# Mutational analysis of a minibinder against a sulfurtransferase

The target was a sulfurtransferase from Alphaproteobacteria, possibly a single domain of the full protein. Its site comprised a largely hydrophobic helix, two stretches of strand able to pair with a binder's backbone, and neighbouring loops bearing charged residues.

Target sequence: MTEAARVWFILQYFGLPVVVLNGGLAALDRTPHQAPGRTEPLTLKPGSGMVGLKNRVGLKAELEKIQVFDARSAAEFRGEDLKGNARGGHLPGAAHLSHDALLDGTHLRPAAEIAGMLDAAGLDGSRPIVSHCNGGGRAALAALAAVLAGRDDVYVYYLSFADWAADESCSIV

Starting 73-residue minibinder: MKGLTVFKNKVDLPLDPDFGIGYDEENGYVVVFDDEDVDIEMAEKIADLLGDVMLDAYEKDEPIELILRELKN

Predicted starting complex, target first:
């Protein structure tokens, strides 16, 4: 799920309309049809998709103006599992909802369930939502889930906690 | 990487369901995962390369050129 969500995020970030099949190919009656390939390149602009991208500097400057969606495990969030980072914990004010809680087997949970989970975690979309994980993959799934749940101002901090933790000027709680 | 080629700002991306990327007449371009027919290791490598392209384009605020190439057709 996270690999597909990551590819989806990157392609849509460049404005290519792409759908993620919930449950993979098993969710279809048929194998996806291969389309005729394009012989000419598409010129695609960064940031032209529905879900945006944030870097460390921008996120650090905007922490109080956003809702941080931390999709890591509970152990990572609490600083009990450092995942090879020099520091552990979470961003100040981050809301925790593990990416695996968004899944029911190979499927994303229904949009209404995800919306309730986001609300309960403090991710009501009243401010822009910025998802992250440790290294980028789980954050894309979190962003996809937020969009499906009706949040319309969503960004991914792609380099995620590993990038944040490497900068000693970035606060960790 | 077989099937995916990156050179400067040019990306040649295969439309291959074995890599979890395809086309559906009802849905358009689709991405799939958690399927026994999908090569997860290859999907990760594709995502890593695309991620590098994305981060570079973000930093430079410059367009990319994407070719969506159908394999064997």
């Amino acid at each position: 799920m996270t690999e597909a969500a990551r590819v989806w995020f990157i392609l849509q970030y460049f404005g290519l309309p792409v759908v993620v099949l919930n449950g993979g190919l098993a969710a279809l009656d048929r194998t996806p049809h291969q389309a005729p390939g394009r012989t000419e390149p598409l010129t695609l602009k960064p940031g032209s998709g529905m879900v945006g991208l944030k870097n460390r500097v921008g996120l650090k400057a905007e922490l109080e103006k956003i809702q941080v969606f931390d999709a890591r495990s509970a152990a990572e969030f609490r600083g009990e599992d450092l995942k090879g980072n020099a520091r552990g914990g979470h961003l100040p004010g981050a809301a925790h909802l593990s990416h695996d809680a968004l899944l029911d087997g190979t499927h994303l949970r229904p949009a209404a369930e995800i919306a309730g989970m986001l609300d309960a975690a403090g991710l009501d979309g009243s401010r822009p939502i910025v998802s992250h994980c440790n290294g980028g993959g789980r954050a894309a799934l979190a962003a996809l889930a937020a969009v499906l749940a009706g949040r319309d101002d969503v960004y991914v901090y792609y380099l995620s906690f590993a990038d944040w933790a490497a900068d000693e000027s970035c606060s960790i709680v | 990487m077989k099937g995916l080629t990156v050179f400067k700002n040019k990306v040649d991306l295969p439309l291959d369901p074995d890599f979890g990327i395809g086309y559906d007449e009802e849905n358009g371009y689709v991405v799939v995962f958690d399927d026994e027919d999908v090569d997860i290791e290859m999907a990760e490598k594709i995502a890593d390369l695309l991620g590098d392209v994305m981060l570079d384009a973000y930093e430079k605020d410059e367009p990319i050129e994407l070719i969506l190439r159908e394999l064997k057709n």

All structures and reported effects on binding came from computation rather than experiment. Each variant was made from, and compared with, the best design at that point, termed the current lead.

## A43M+K72E

A43M+K72E was predicted to enhance binding and became the current lead. In the binder's helix, Ala43 had made no stable contact, whereas the longer Met43 reached target Glu3 and Ala4. Loop position 72 stayed clear of the target. The added packing was a plausible cause, although the mutations were not tested separately.

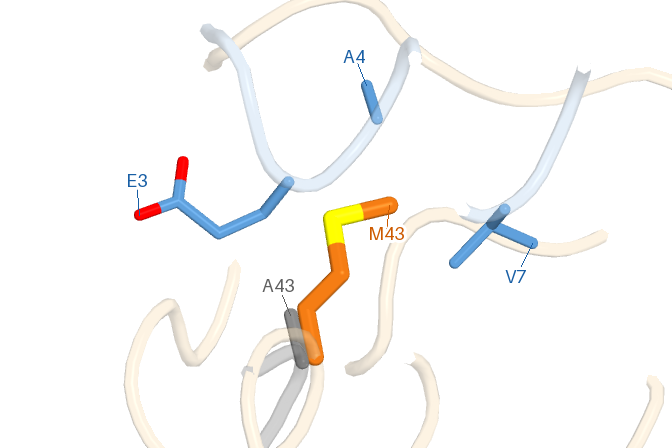
A43M near target Glu3, Ala4 and Val7, with the old side chain in gray, the new one in orange and target residues in blue. Throughout, dashed lines are the polar contacts of just the one model drawn; the description keeps to bonds found in a majority of the models.

## A47D+V53I

With A47D+V53I, computed binding fell relative to the current lead. Asp47 kept the alanine's contacts with target Arg6 and added a hydrogen bond to the Val7 backbone, while Ile53, like the valine, only grazed target Phe14. Confining a charge between the two helices may have cost more than the new bond returned.

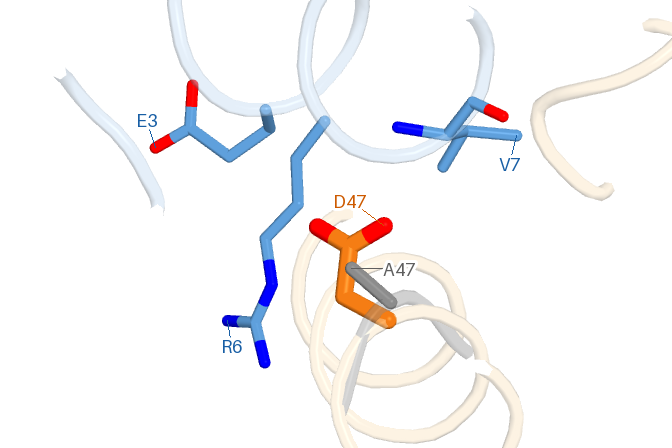
A47D near target Glu3, Arg6 and Val7.

## L68F

The L68F variant's predicted affinity increased, and it became the current lead. Phe68, on the binder's last strand, still packed against target Leu16, but its backbone bonded to target Thr39 instead of Arg38. Binder Val31 also gained contact with target Trp8, and binder Leu50 with target Val7 and Leu11, suggesting that the larger ring settled the surrounding hydrophobic interface.

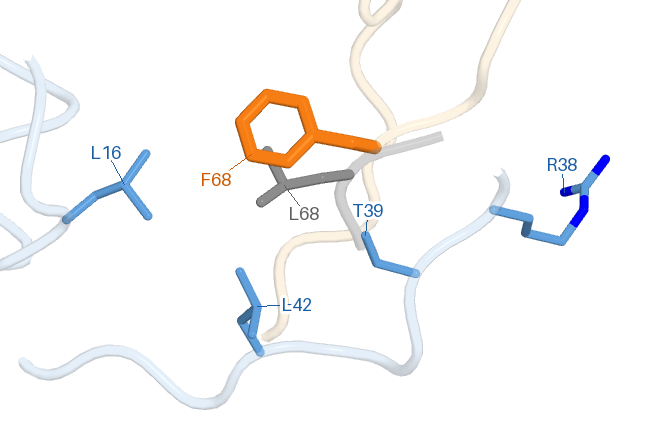
L68F near target Leu16, Arg38, Thr39 and Leu42.

## V31F+M54D

With V31F+M54D, the binder's modelled hold loosened sharply, and no reliable bound structure emerged. Val31, on a strand paired with the target, had fitted against target Ala4, Trp8 and Val18. Helical Met54 had lain among target Phe9, Ile10, Tyr13, Phe14, Leu53 and Tyr158. Crowding at the first position or a buried charge at the second could each have been responsible.

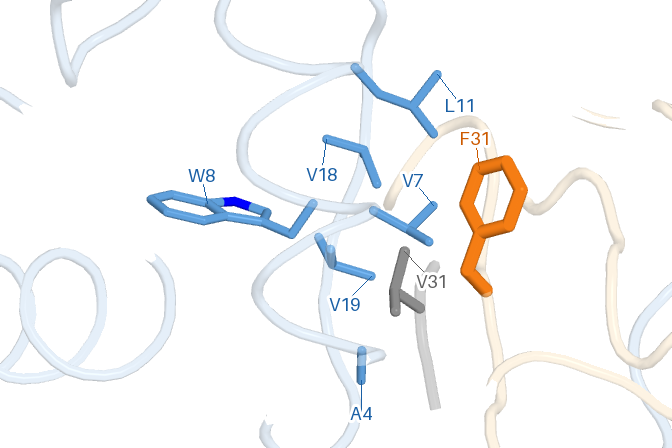
V31F near target Ala4, Val7, Trp8, Leu11, Val18 and Val19.

## I64Q

With I64Q, the binder was predicted to grip the target far less well. Gln64 preserved the strand's backbone bond to target Leu44 and still touched Phe14, but binder Leu50 lost target Val7 and Leu11. A polar amide was probably a poor substitute for branched hydrocarbon beside the aromatic ring.

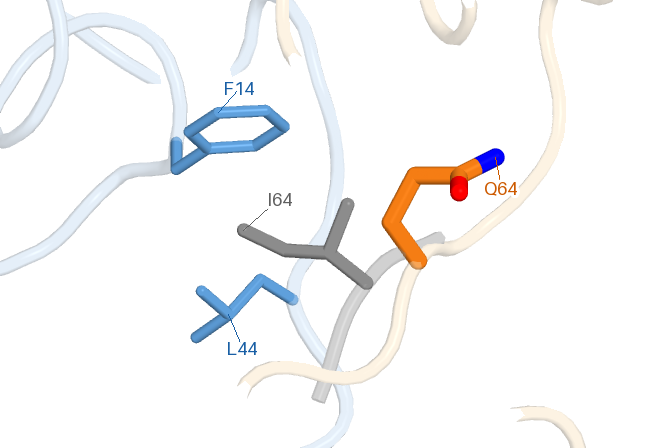
I64Q near target Phe14 and Leu44.

## L50Q

L50Q rendered the binder much weaker in predicted binding. Leu50 had packed from the binder's helix against target Val7, Ile10 and Leu11, whereas Gln50 retained only Ile10. This nonpolar surface presumably offered nothing to replace the amide's hydrogen bonds with water.

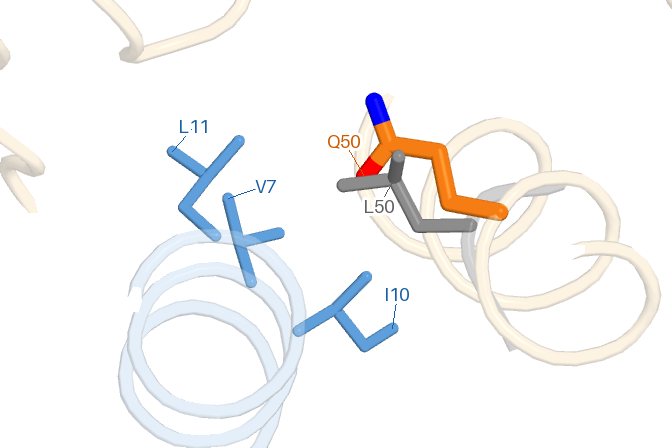
L50Q near target Val7, Ile10 and Leu11.

## A57V+I64V

For A57V+I64V, the prediction was a large reduction in binding. Val57, in the helix, kept the alanine's contacts with target Phe14 and Pro46. The shortened Val64 lost Phe14 and the backbone bond to target Leu44. Position 64 thus seemed to need reach as well as hydrophobicity, though crowding by Val57 could not be excluded.

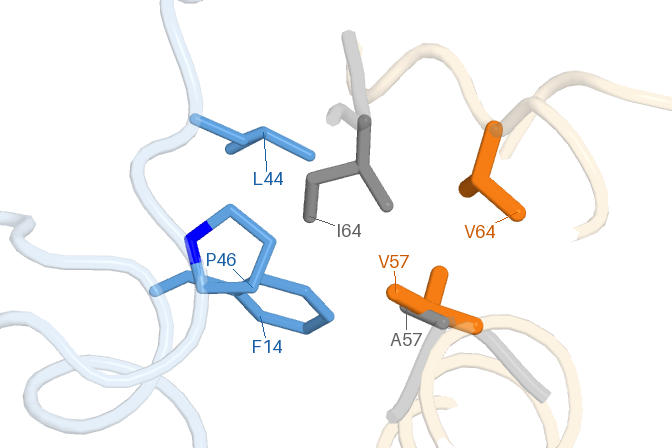
A57V+I64V near target Phe14, Leu44 and Pro46.

## E70K

E70K left computed binding about level with the current lead. Glu70, in the binder's terminal loop, had only brushed target His33, Pro36 and Gly37, and Lys70 formed a backbone bond with Gly37. Charge appeared to matter little here, and the mutation was not kept.

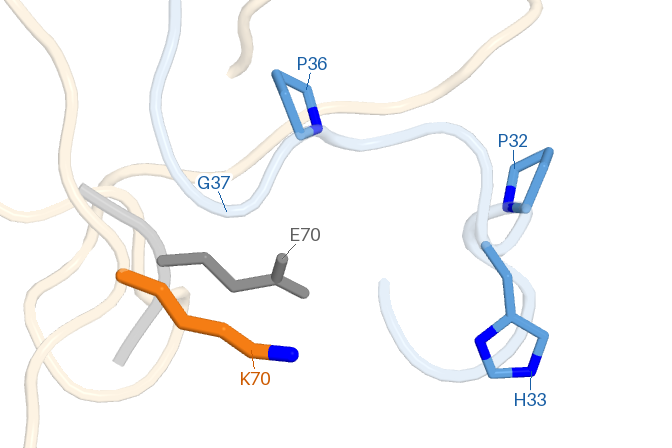
E70K near target Pro32, His33, Pro36 and Gly37.

## V30I+R69L

The V30I+R69L variant's predicted affinity decreased. Strand position 30 exchanged contact with target Leu28 for Leu21. Leu69 removed the like-charge pairing of binder Arg69 with target Arg38, but also the packing between them. That loss may have outweighed the electrostatic relief, or the larger Ile30 may have fitted poorly.

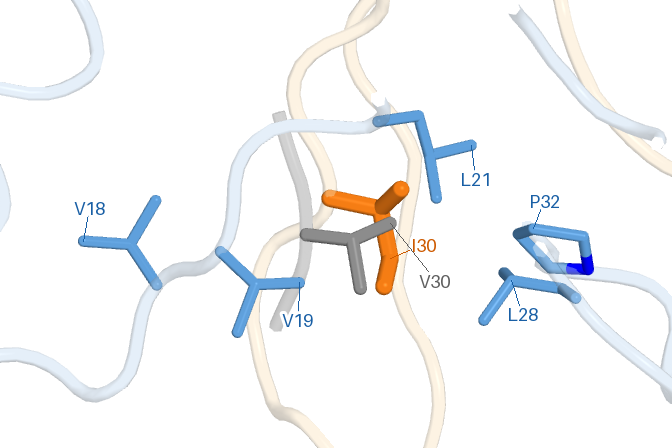
V30I near target Val18, Val19, Leu21, Leu28 and Pro32.

## L50I

With L50I, the modelled hold on the target was essentially unchanged, and leucine was retained. Ile50 packed against target Val7 and Ile10 but missed Leu11. Considered alongside the glutamine variant, this suggested that hydrophobic character mattered more than exact shape.

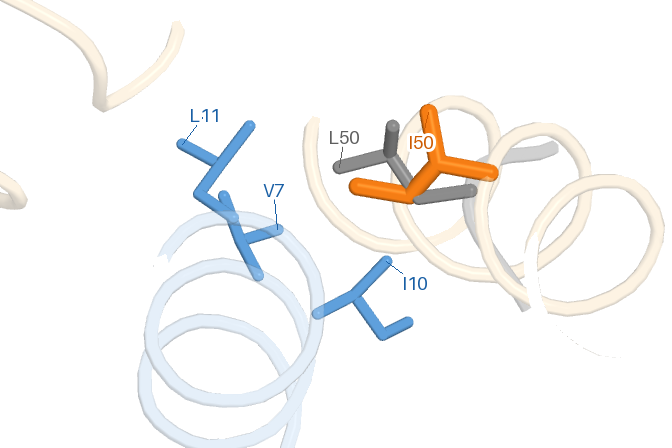
L50I near target Val7, Ile10 and Leu11.

## D24V

With D24V, the binder's predicted grip remained about the same, so the current lead stood. Strand residue Asp24 had packed against target Leu28 and lain close to the like-charged target Asp29. Val24 removed that repulsion but made only glancing contact with Leu28 and Arg30, so the effects may have cancelled.

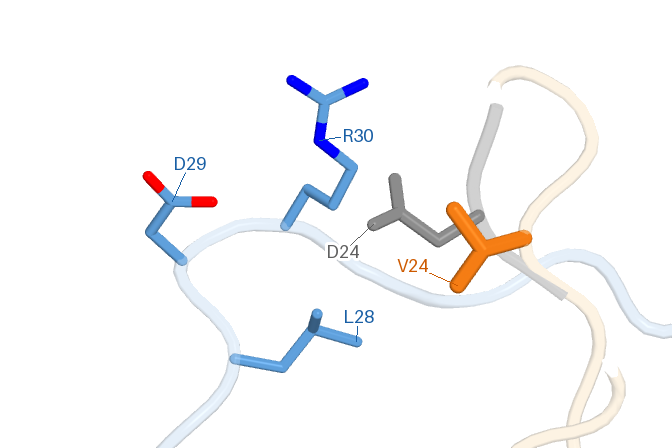
D24V near target Leu28, Asp29 and Arg30.

## I40E+R69E

I40E+R69E strengthened predicted binding and gave a new current lead. Glu69 preserved the packing against target Arg38 and turned repulsion into a salt bridge. In the helix, Glu40 gave up the isoleucine's contact with target Glu3 and scarcely reached Met1. Binder Asp16 and Pro17 also gained contact with target Gln34. The salt bridge was the likeliest explanation, although neither mutation was isolated.

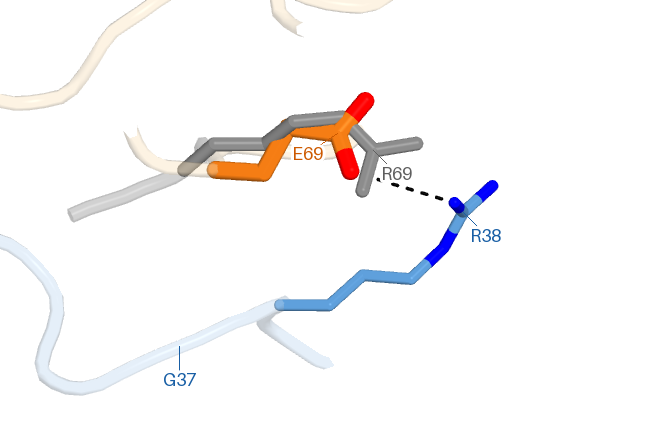
R69E near target Gly37 and Arg38.

## F33Y+D34N

F33Y+D34N was predicted to reduce binding. Phe33, in a binder loop, had nestled among target Met1, Val20, Asn22, Leu103, His107, Leu108 and Leu141. Tyr33 lay instead against target Leu21, Gly24 and Leu25, without the earlier backbone bonds. Asn34 traded packing on target Met1 and Thr106 for a hydrogen bond to Asn22. Together, the mutations seemed to displace the loop from its pocket.

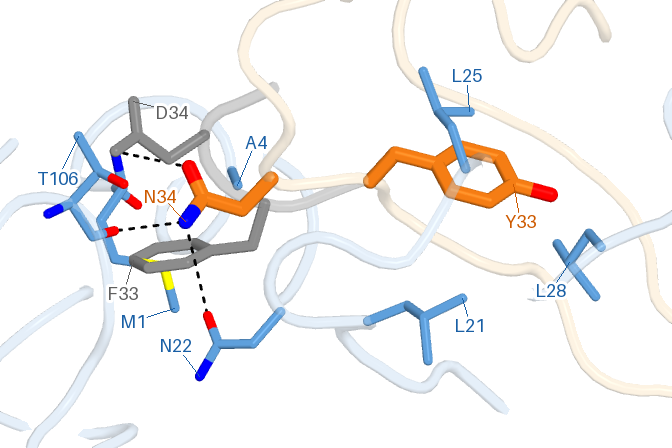
F33Y+D34N near target Met1, Ala4, Leu21, Asn22, Leu25, Leu28 and Thr106.

## V30A+D34N

V30A+D34N sent computed binding far below that of the current lead. Val30 had packed against target Leu21 and Pro32, whereas Ala30 lay against Leu16 and bonded to the Pro17 and Val19 backbones. Asn34 formed hydrogen bonds with target Met1, Leu21 and Thr106. These new partners suggested that the binder's strand had slipped along the target, at a cost the extra bonds did not offset.

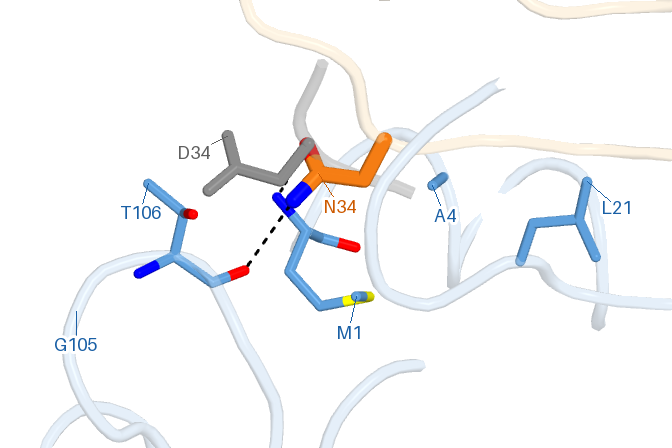
D34N near target Met1, Ala4, Leu21, Gly105 and Thr106.

## L15V+V30A

The L15V+V30A variant's predicted affinity decreased steeply. Loop residue Leu15 had packed against target Gln34 and Ala35 and bonded to the Ala35 backbone, but Val15 made no lasting contact. Ala30 only skimmed target Val18 and Val19. Shortening both side chains probably removed support from either end of the target's Pro32–Ala35 segment.

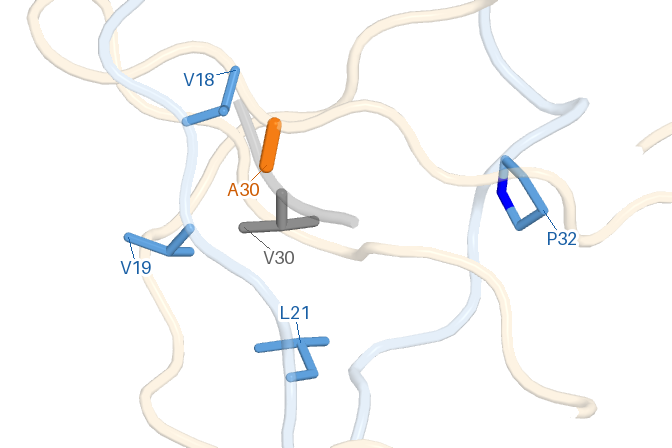
V30A near target Val18, Val19, Leu21 and Pro32.

## F33Y+E70K

With F33Y+E70K, the modelled hold stayed much the same, and neither mutation was kept. Tyr33 remained against target Met1 and Val20, losing the contacts with Leu103, Leu108 and Leu141 but hydrogen-bonding to the Gly23, Gly24 and Thr106 backbones. Lys70 stayed peripheral. Tyrosine therefore seemed tolerable, hinting that the loss with F33Y+D34N arose from Asn34 or from the combination.

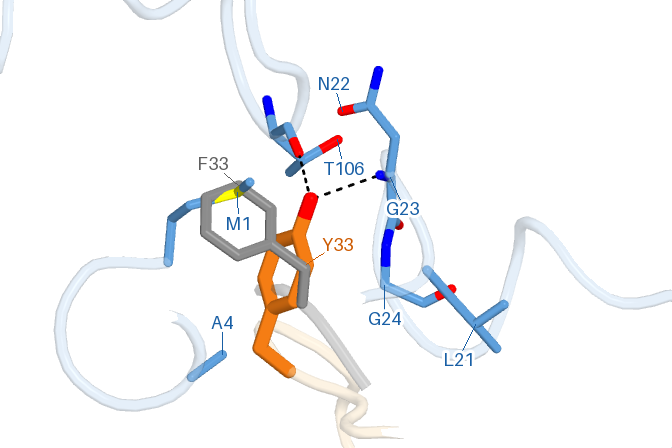
F33Y near target Met1, Ala4, Leu21, Asn22, Gly23, Gly24 and Thr106.

## V30A

With V30A alone, the binder was predicted to grip the target less well. Ala30 kept target Leu21 but lost Pro32, and the binder's contacts with neighbouring target His33 and Gln34 weakened. Valine apparently helped support this target loop. The decline was smaller than in either double variant containing V30A, suggesting that D34N and L15V had each added a penalty.

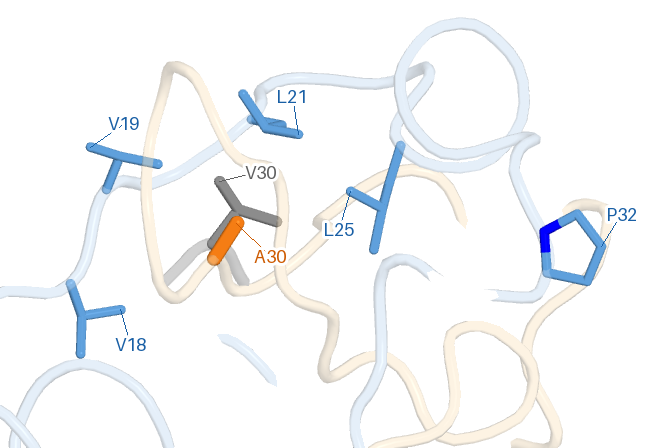
V30A near target Val18, Val19, Leu21, Leu25 and Pro32.

## The final design

The best design carried I40E+A43M+L68F+R69E+K72E. Its predicted binding was far better than that of the starting design, and its interface was modelled with confidence.

Final sequence: MKGLTVFKNKVDLPLDPDFGIGYDEENGYVVVFDDEDVDEEMMEKIADLLGDVMLDAYEKDEPIELIFEELEN

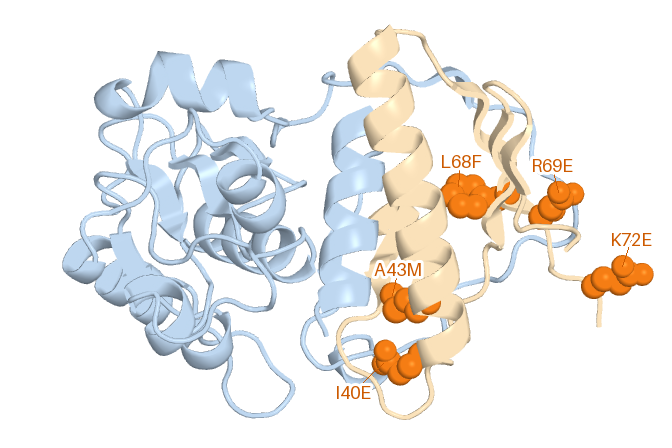
The final complex, with the target in pale blue, the binder in pale orange and side chains differing from the start as orange spheres.

## What the target wants from a binder

The predictions favored a hydrophobic interface flanked by backbone pairing, with binder Tyr29 and Val31 along target Val19–Leu21, and binder Ile64, Leu66 and Phe68 along target Thr39–Leu44. Position 50 was best served by leucine or isoleucine, 64 by isoleucine, 68 by phenylalanine and 30 by valine. The stronger designs also retained Leu15, Val31, Met54, Asp34 and an aromatic residue at 33, although evidence for these came only from paired mutations.

Around this core, the models favored methionine at 43 against target Ala4 and glutamate at 69 opposite target Arg38, each likewise introduced with a second mutation. Positions 24 and 70 tolerated the changes tried. The predictions argued against polar side chains at 50 and 64 and against shortening 30. Less directly, they disfavored shortening 15 or 64, adding bulk at 31, placing asparagine at 34, and putting aspartate at 47 or 54.